Edits to a minibinder against an Actinomycetes thioesterase domain-containing protein

The target is a thioesterase domain-containing protein from Actinomycetes.

Target sequence: MSAVDEGVVEAMFGEPSLAWFGFDVIEASGGCATVRVTPTEEQANGTGFTHGGVVFALADQTFAAAAISVLGRSVTADAMIQYLSPSKPGVLLTAVARTTFHDDRRAVIDVDVLMEERTIAVYRGTARAVRRN

Starting binder: GRVFFSSKEDYLKYIDELRELLSEHGYRFIMLSIKDGKVRVFYHDGKTRKELQFTGSDNLSAEEVVELIAQ

The predicted pose of the binder on its target:
Amino acid sequence: MSAVDEGVVEAMFGEPSLAWFGFDVIEASGGCATVRVTPTEEQANGTGFTHGGVVFALADQTFAAAAISVLGRSVTADAMIQYLSPSKPGVLLTAVARTTFHDDRRAVIDVDVLMEERTIAVYRGTARAVRRN
Amino acid sequence: GRVFFSSKEDYLKYIDELRELLSEHGYRFIMLSIKDGKVRVFYHDGKTRKELQFTGSDNLSAEEVVELIAQ
């Protein structure tokens, strides 16, 4: 049974943005991670749907948790998202990250953002391990 | 009481219970970690980030955990 690896806790628990976005970090271990949010009405765009930036932040957080779980300290080299369907505030979103490739220096990670069982966005990013001097 | 999490389904149910009960006290669940037989629950109490740690073999329910936090 996987929860959140201690290394991920050390990296993320202190982040003020988790509380600001309202992210629940459910799992982060072995290159996989799950993060959830129920967006608030303040997180809507001008048409009443969840702001794409909030969806990106959710996917990005989940990517980072997965990356840390296999690389330790790491930075984002690149990231992109494809928005497939809108969502409305008040509906739970779940992001699920999986590492598709890693070695000791980098990881390629896919993230699906789900509303219930529907994929509403897909994200891919590359993380690179940070070496201590 | 509850036993160690034997499935992902039981884990997710426990997390949902913690989140709901913490929310009733104005607290926000953040994450949970399990290592070396210890369970650490991380939450925000409205002012700062907090942690409760307990021994996994104590089999504390989500309700018992939140009672300890709210005291």

All structures and binding outcomes described here are computed, not measured.

1. The first mutant has valine in place of binder Met31, a strand residue nestled among target Val4, Val9, Met12 and Val25. It is predicted to be a poorer binder than the reference (the best design so far, here the starting one) and is dropped. Valine reaches only target Val4 and Val25, and binder Leu32 loses its backbone hydrogen bond to target Val4. The shorter side chain probably underfills this hydrophobic patch.

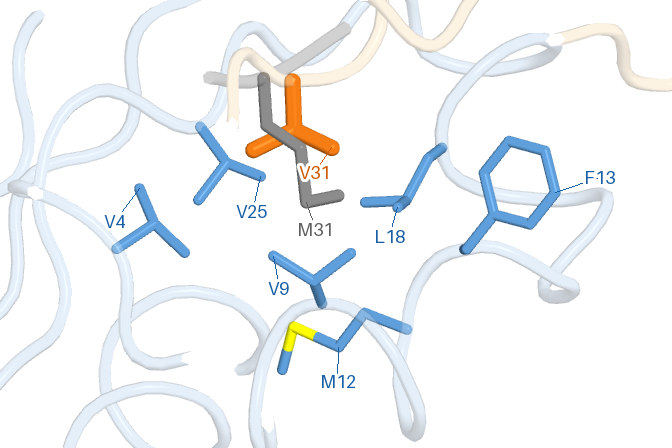
Valine (orange) in place of binder Met31 (gray), with target Val4, Val9, Met12 and Val25 (blue). In every panel, a dashed line is a polar contact in that particular model; a bond that most other predictions lack is treated as absent in the text.

2. This mutant has arginine in place of Asp16, which forms a salt bridge with target Arg36, and tyrosine in place of Ser33, which grazes target Ala3, Val4, Glu6 and Val9. It is predicted to perform far worse than the reference and is discarded. No reliable bound arrangement emerges. Charge repulsion from arginine or crowding by tyrosine could be responsible.

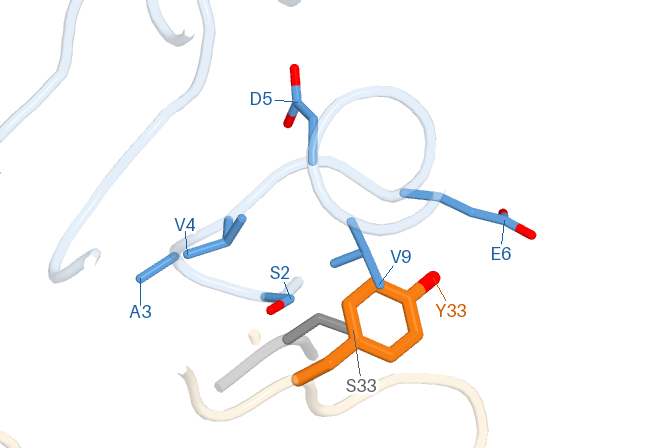
Tyrosine in place of Ser33, with target Ala3, Val4, Glu6 and Val9.

3. Next comes leucine in place of Ile30, whose backbone hydrogen-bonds to that of target Val25. If you make this edit, predicted binding goes up, and the mutant becomes the reference. Leucine keeps the bond and adds packing against target Phe13, Leu18 and Ala19. Branching farther from the backbone probably lets the same nonpolar bulk reach this surface.

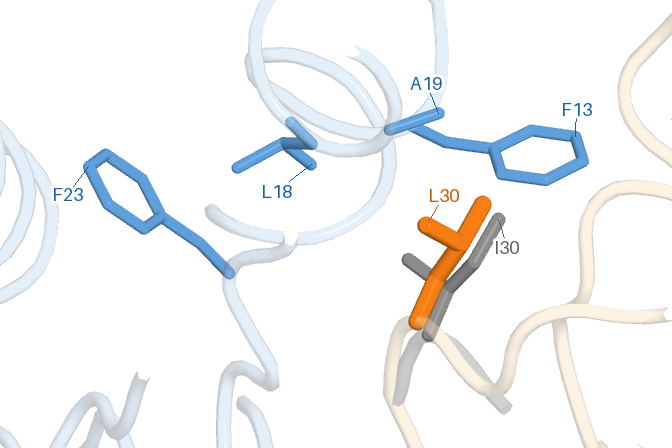
Leucine in place of Ile30, with target Phe13, Leu18 and Ala19.

4. Histidine goes in place of Arg19, which pairs with target Asp24 near the like-charged Arg36, and glutamine in place of Phe42, which rests against target Val9 and Phe13. Put simply, the binder is expected to stick far less tightly, so the reference stands. Its placement on the target is uncertain. Losing the salt bridge or bringing a polar amide to a greasy surface may explain this.

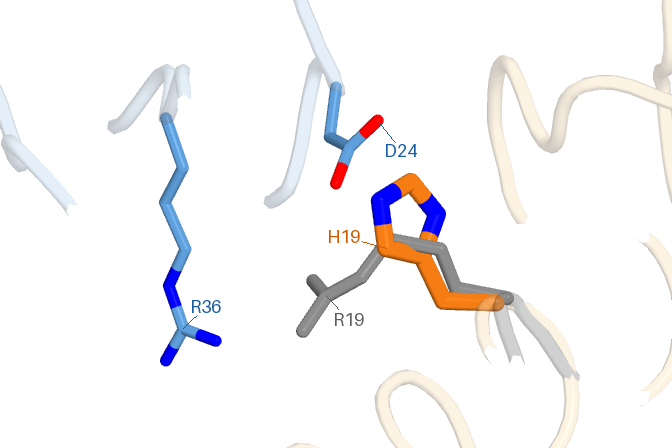
Histidine in place of Arg19, overlaid on the earlier design's pose, with target Asp24 and Arg36.

5. Glutamate in place of Leu12, which skims target Ile26 and Arg36, comes with proline in place of Phe42, the neighbour of target Val9 and Phe13. Built from the reference, this mutant is predicted to be much the weaker binder and is dropped. It yields no trustworthy complex. Proline lacks a backbone NH and may disrupt the second strand, though the new charge could also hurt.

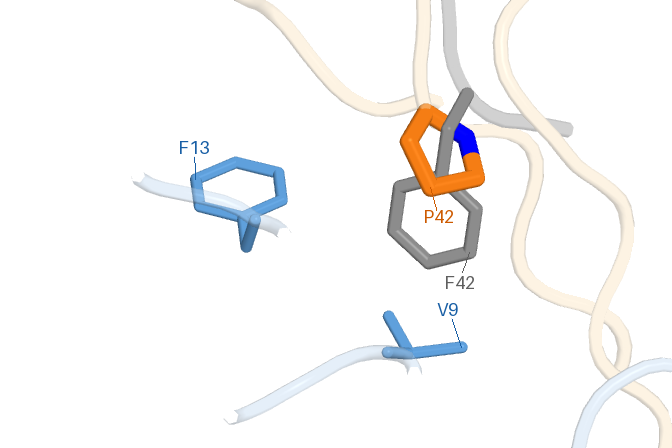
Proline in place of Phe42, with target Val9 and Phe13.

6. Here the edits are tyrosine in place of Phe29, which touches target Asp24, and methionine in place of Arg49, which touches target Phe13 and Gly14. Predicted binding is on par with that of the reference, which is retained. Both positions keep their contacts, and methionine adds target Glu15 and Leu18. Binder Leu30 loses target Phe13, perhaps offsetting that gain.

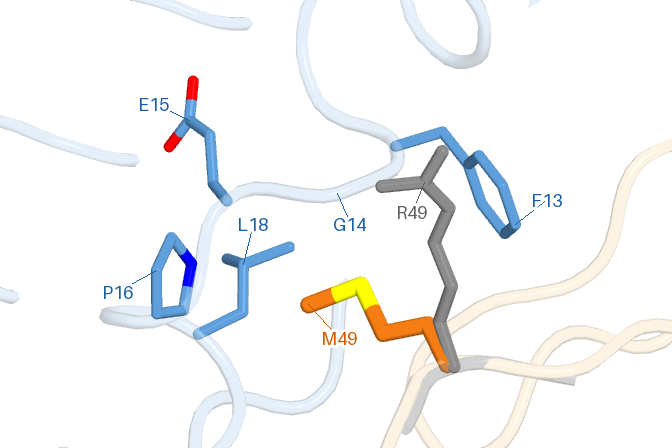
Methionine in place of Arg49, with target Phe13, Gly14, Glu15 and Leu18.

7. Serine in place of Arg28 accompanies leucine in place of Met31. The arginine lies along target Ala19 and Gly22, hydrogen-bonding to the former's backbone, while the methionine meets target Val4, Val9, Met12 and Val25. The prediction is a far poorer binder, and neither edit is kept. No convincing binding mode appears. Serine may be too short, or branched leucine may fit badly where flexible methionine sits.

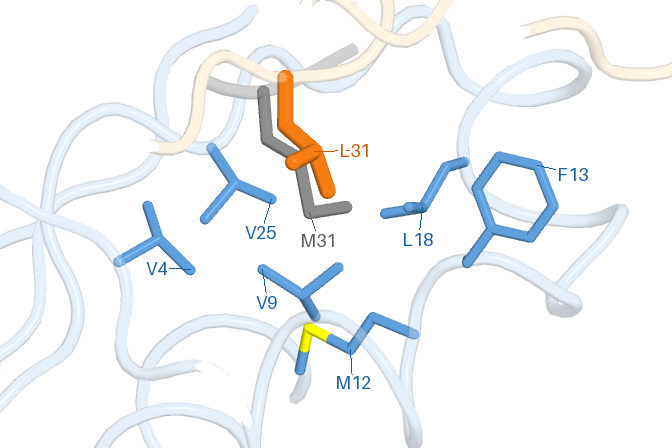
Leucine in place of Met31, with target Val4, Val9, Met12 and Val25.

8. This mutant has glutamate in place of Asp16, the partner of target Arg36, and methionine in place of Phe42, beside target Val9 and Phe13. It is modelled to perform on a par with the reference and is not adopted. Both positions keep their partners, suggesting that charge and nonpolar character matter more here than exact shape. Binder Ser33 and Glu51 gain contacts, while binder Ile34 loses target Ala3.

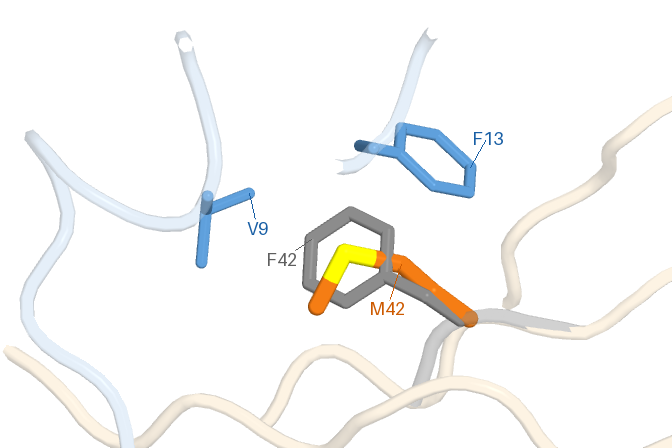
Methionine in place of Phe42, with target Val9 and Phe13.

9. Valine goes in place of Leu30, which covers target Phe13, Leu18 and Ala19, and isoleucine in place of Val65, a helix residue with no consistent target contact. With these edits, predicted binding goes down, so the reference stays. Valine keeps the backbone bond to target Val25 but misses Ala19. Its shorter reach is the likelier cause, despite a new hydrogen bond from binder Ser33 to target Val4.

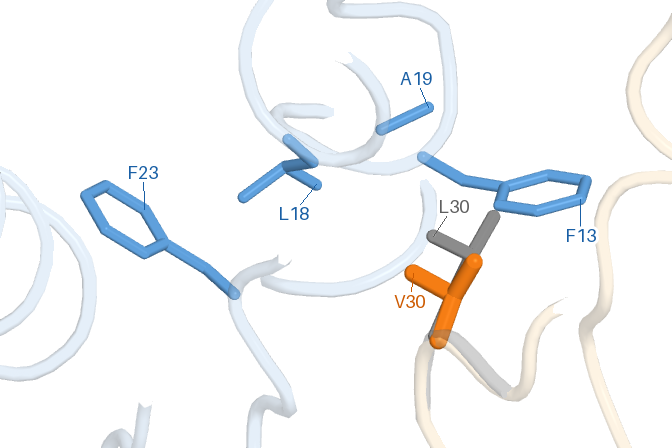
Valine in place of Leu30, with target Phe13, Leu18 and Ala19.

10. Arginine in place of Lys8, which touches target Met1 and pairs with Glu27, comes with tryptophan in place of His44, which touches target Ala19. Put simply, the binder is predicted to stick more tightly, and this becomes the reference. The partners are unchanged, so contacts do not explain the gain. Either arginine's broad charged group or tryptophan's larger ring might fit better.

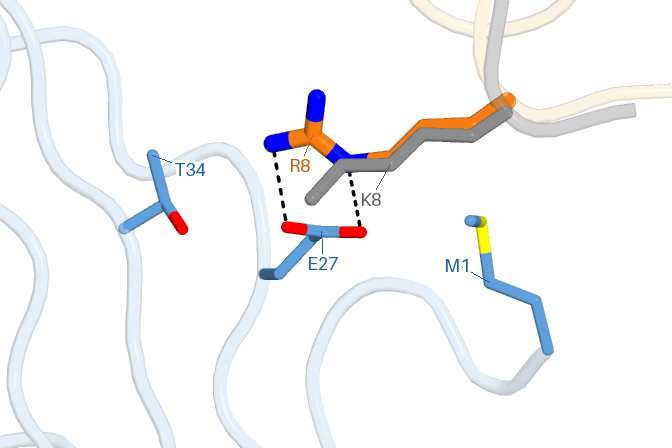
Arginine in place of Lys8, with target Met1 and Glu27.

11. The single edit is asparagine in place of Arg8, the first-helix residue that meets target Met1 and Glu27. Compared with the reference, this mutant is computed to be the weaker binder, so arginine stays. Asparagine still touches target Met1 but, being neutral, cannot form the salt bridge with Glu27. A long, positive side chain appears useful here.

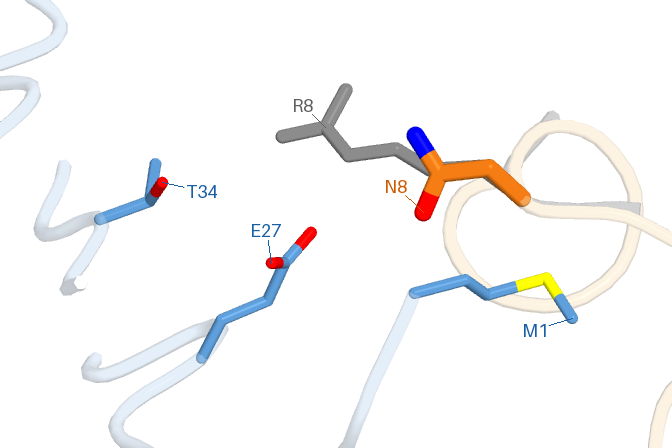
Asparagine in place of Arg8, with target Met1 and Glu27.

12. Histidine in place of Arg19, the salt-bridge partner of target Asp24, now joins glutamine in place of Arg49, beside target Phe13 and Gly14. Expected binding is on par with that of the reference, which stands. Histidine hydrogen-bonds to target Asp24 and glutamine to the backbone of target Gly14 and Glu15, while binder Arg28 loses its bond to target Ala19. These changes may balance. Histidine's apparent tolerability also casts suspicion on binder Gln42 in mutant 4.

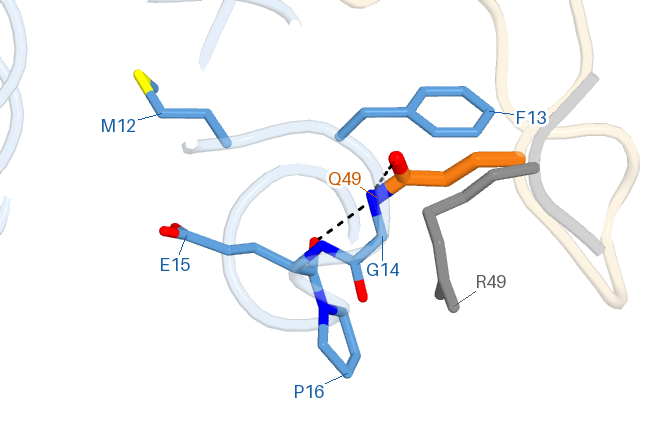
Glutamine in place of Arg49, with target Phe13, Gly14 and Glu15.

13. This mutant has aspartate in place of Arg8, next to target Met1 and Glu27, and phenylalanine in place of Leu30, against target Phe13, Leu18 and Ala19. It is predicted to be a much poorer binder and is discarded. Phenylalanine keeps leucine's partners, but the salt bridge disappears, as does the bond from binder Arg28 to target Ala19. Repulsion between aspartate and target Glu27, or strain from the bulky ring, may outweigh contacts gained elsewhere.

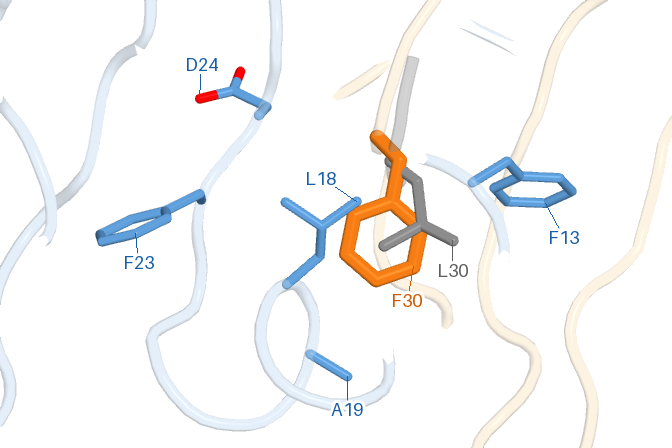
Phenylalanine in place of Leu30, with target Phe13, Leu18 and Ala19.

14. Histidine goes in place of Met31, amid target Val4, Val9, Met12 and Val25, and glutamine in place of Leu32, whose backbone pairs with target Val4. This form is expected to perform far worse than the reference and is dropped. It cannot be placed reliably on the target. Polar side chains probably suit this hydrophobic stretch of strand poorly, though neither edit can be singled out.

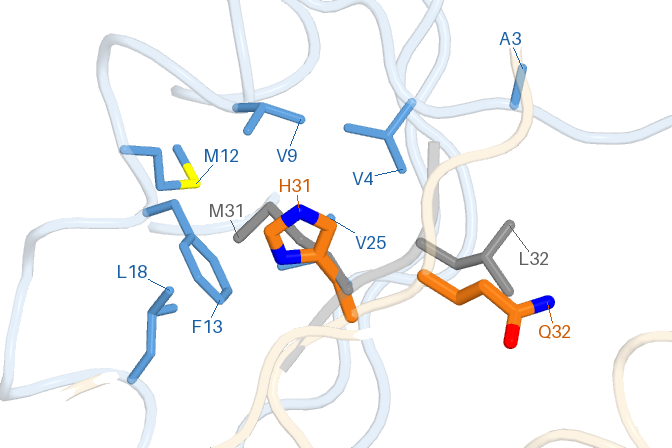
Histidine in place of Met31 and glutamine in place of Leu32, with target Val4, Val9, Met12 and Val25.

15. Next is methionine in place of Tyr11, a helix residue that lies against target Met1, Ala3 and Ile26 and hydrogen-bonds to the Ile26 backbone. If you make this edit, predicted binding falls, so tyrosine is kept. Methionine touches only target Ala3 and Glu27, although binder Ile15 picks up target Ile26. Tyrosine's combination of ring and hydroxyl probably accounts for the difference.

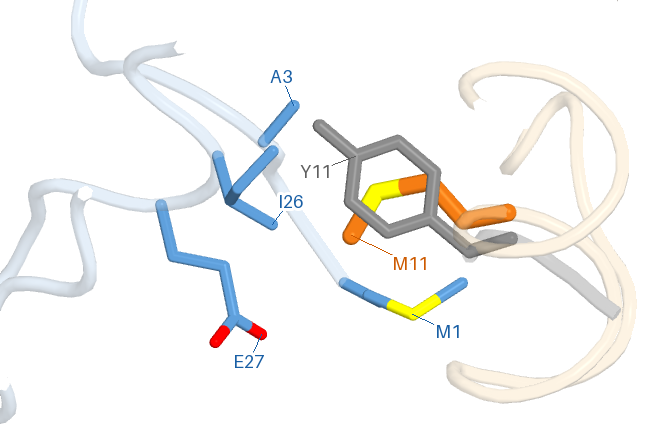
Methionine in place of Tyr11, with target Met1, Ala3, Ile26 and Glu27.

16. Isoleucine in place of Leu12, which brushes target Ile26, accompanies asparagine in place of Arg49, which rests on target Phe13 and Gly14. In short, the binder is predicted to hold on more tightly and becomes the reference. Isoleucine stays peripheral, asparagine hydrogen-bonds to the backbone of target Phe13 and Glu15, and binder Arg8 adds packing against target Glu27. The short amide may suit this target loop, but its effect is not isolated.

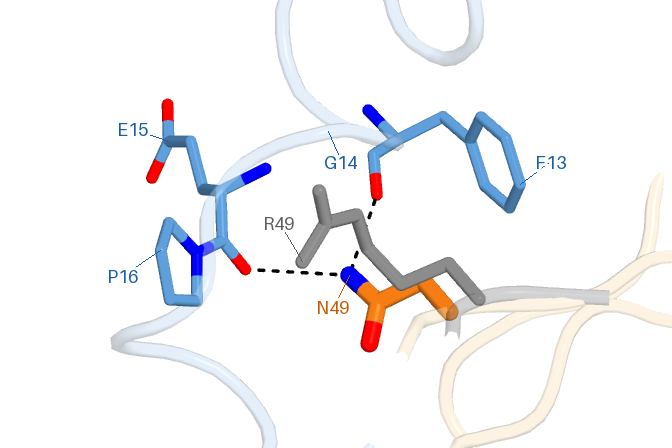
Asparagine in place of Arg49, with target Phe13, Gly14 and Glu15.

17. The edits are isoleucine in place of Leu30, now touching target Leu18 and Ala19, and valine in place of Trp44, also on target Ala19. This mutant is predicted to be by far the weaker binder, and the reference stays. Valine still meets target Ala19, but binder Ile30 and Arg28 do not pack against it, and binder Asn49 loses target Phe13. Thinner coverage of this patch probably outweighs new contacts between binder Glu51 and target Gly14.

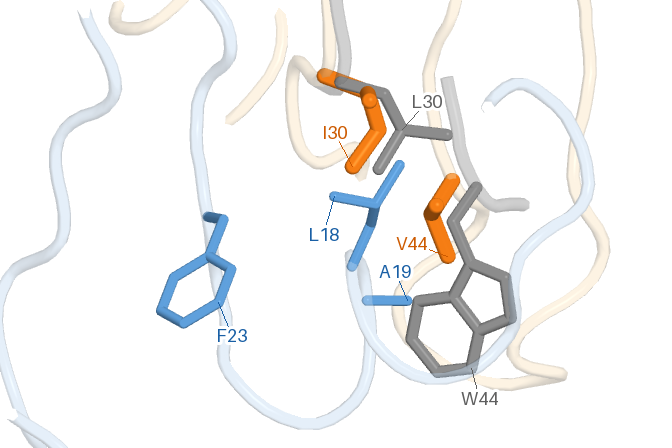
Isoleucine in place of Leu30 and valine in place of Trp44, with target Leu18, Ala19 and Phe23.

18. Valine goes in place of Phe42, which contacts target Val9 and Phe13, and serine in place of Glu51, which only grazes target Phe13. Predicted binding is better than that of the reference, and both edits are kept. Both new residues sit against target Phe13, binder Asn49 gives up its packing there, and binder Arg40 takes over target Val9. Smaller side chains may let the sheet settle more comfortably around the target's ring.

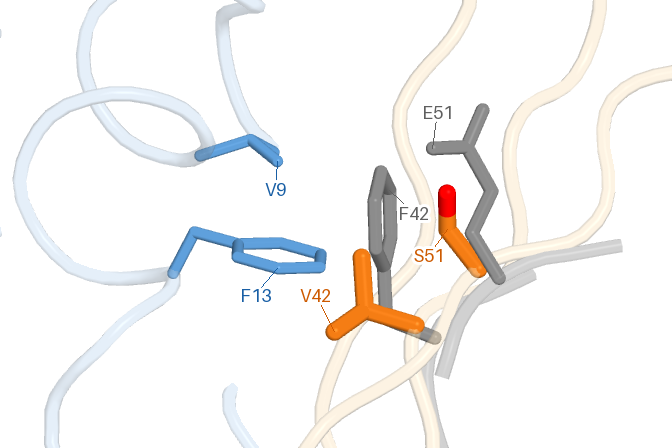
Valine in place of Phe42 and serine in place of Glu51, with target Val9 and Phe13.

The best design overall is mutant 18, which carries the new residues Arg8, Ile12, Leu30, Val42, Trp44, Asn49 and Ser51. It is predicted to bind far better than the starting binder, with a confidently modelled interface.

Final binder: GRVFFSSREDYIKYIDELRELLSEHGYRFLMLSIKDGKVRVVYWDGKTNKSLQFTGSDNLSAEEVVELIAQ

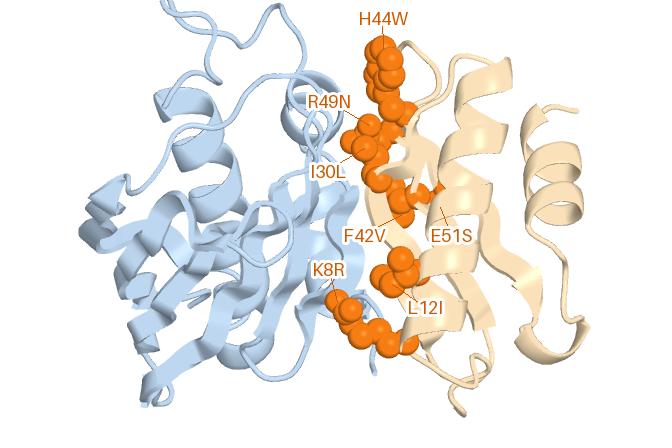
The final complex, with the target pale blue, the binder pale orange and side chains that differ from the start as orange spheres.

The predictions favor a binder whose first strand pairs with the backbone of target Val4 and Val25 and presents well-fitted nonpolar side chains: methionine at 31 for target Val4, Val9, Met12 and Val25, and leucine at 30 for target Leu18 and Ala19. On the first helix, they favor tyrosine at 11 and a positive residue at 8 facing target Glu27. An acid at 16 facing target Arg36, a hydrogen-bond donor at 19 facing target Asp24, and binder Arg28 persist in every reference.

Evidence from paired edits also favors tryptophan at binder position 44, a short amide at 49, and a nonpolar residue at 42 with a small neighbour at 51. The predictions argue against valine at 30 or 31, isoleucine at 30, and losing either the tyrosine at 11 or the positive charge at 8. Less certainly, they warn against like charges across the salt bridges, bulk at 33, polar residues at 31 and 32, and glutamine or proline at 42.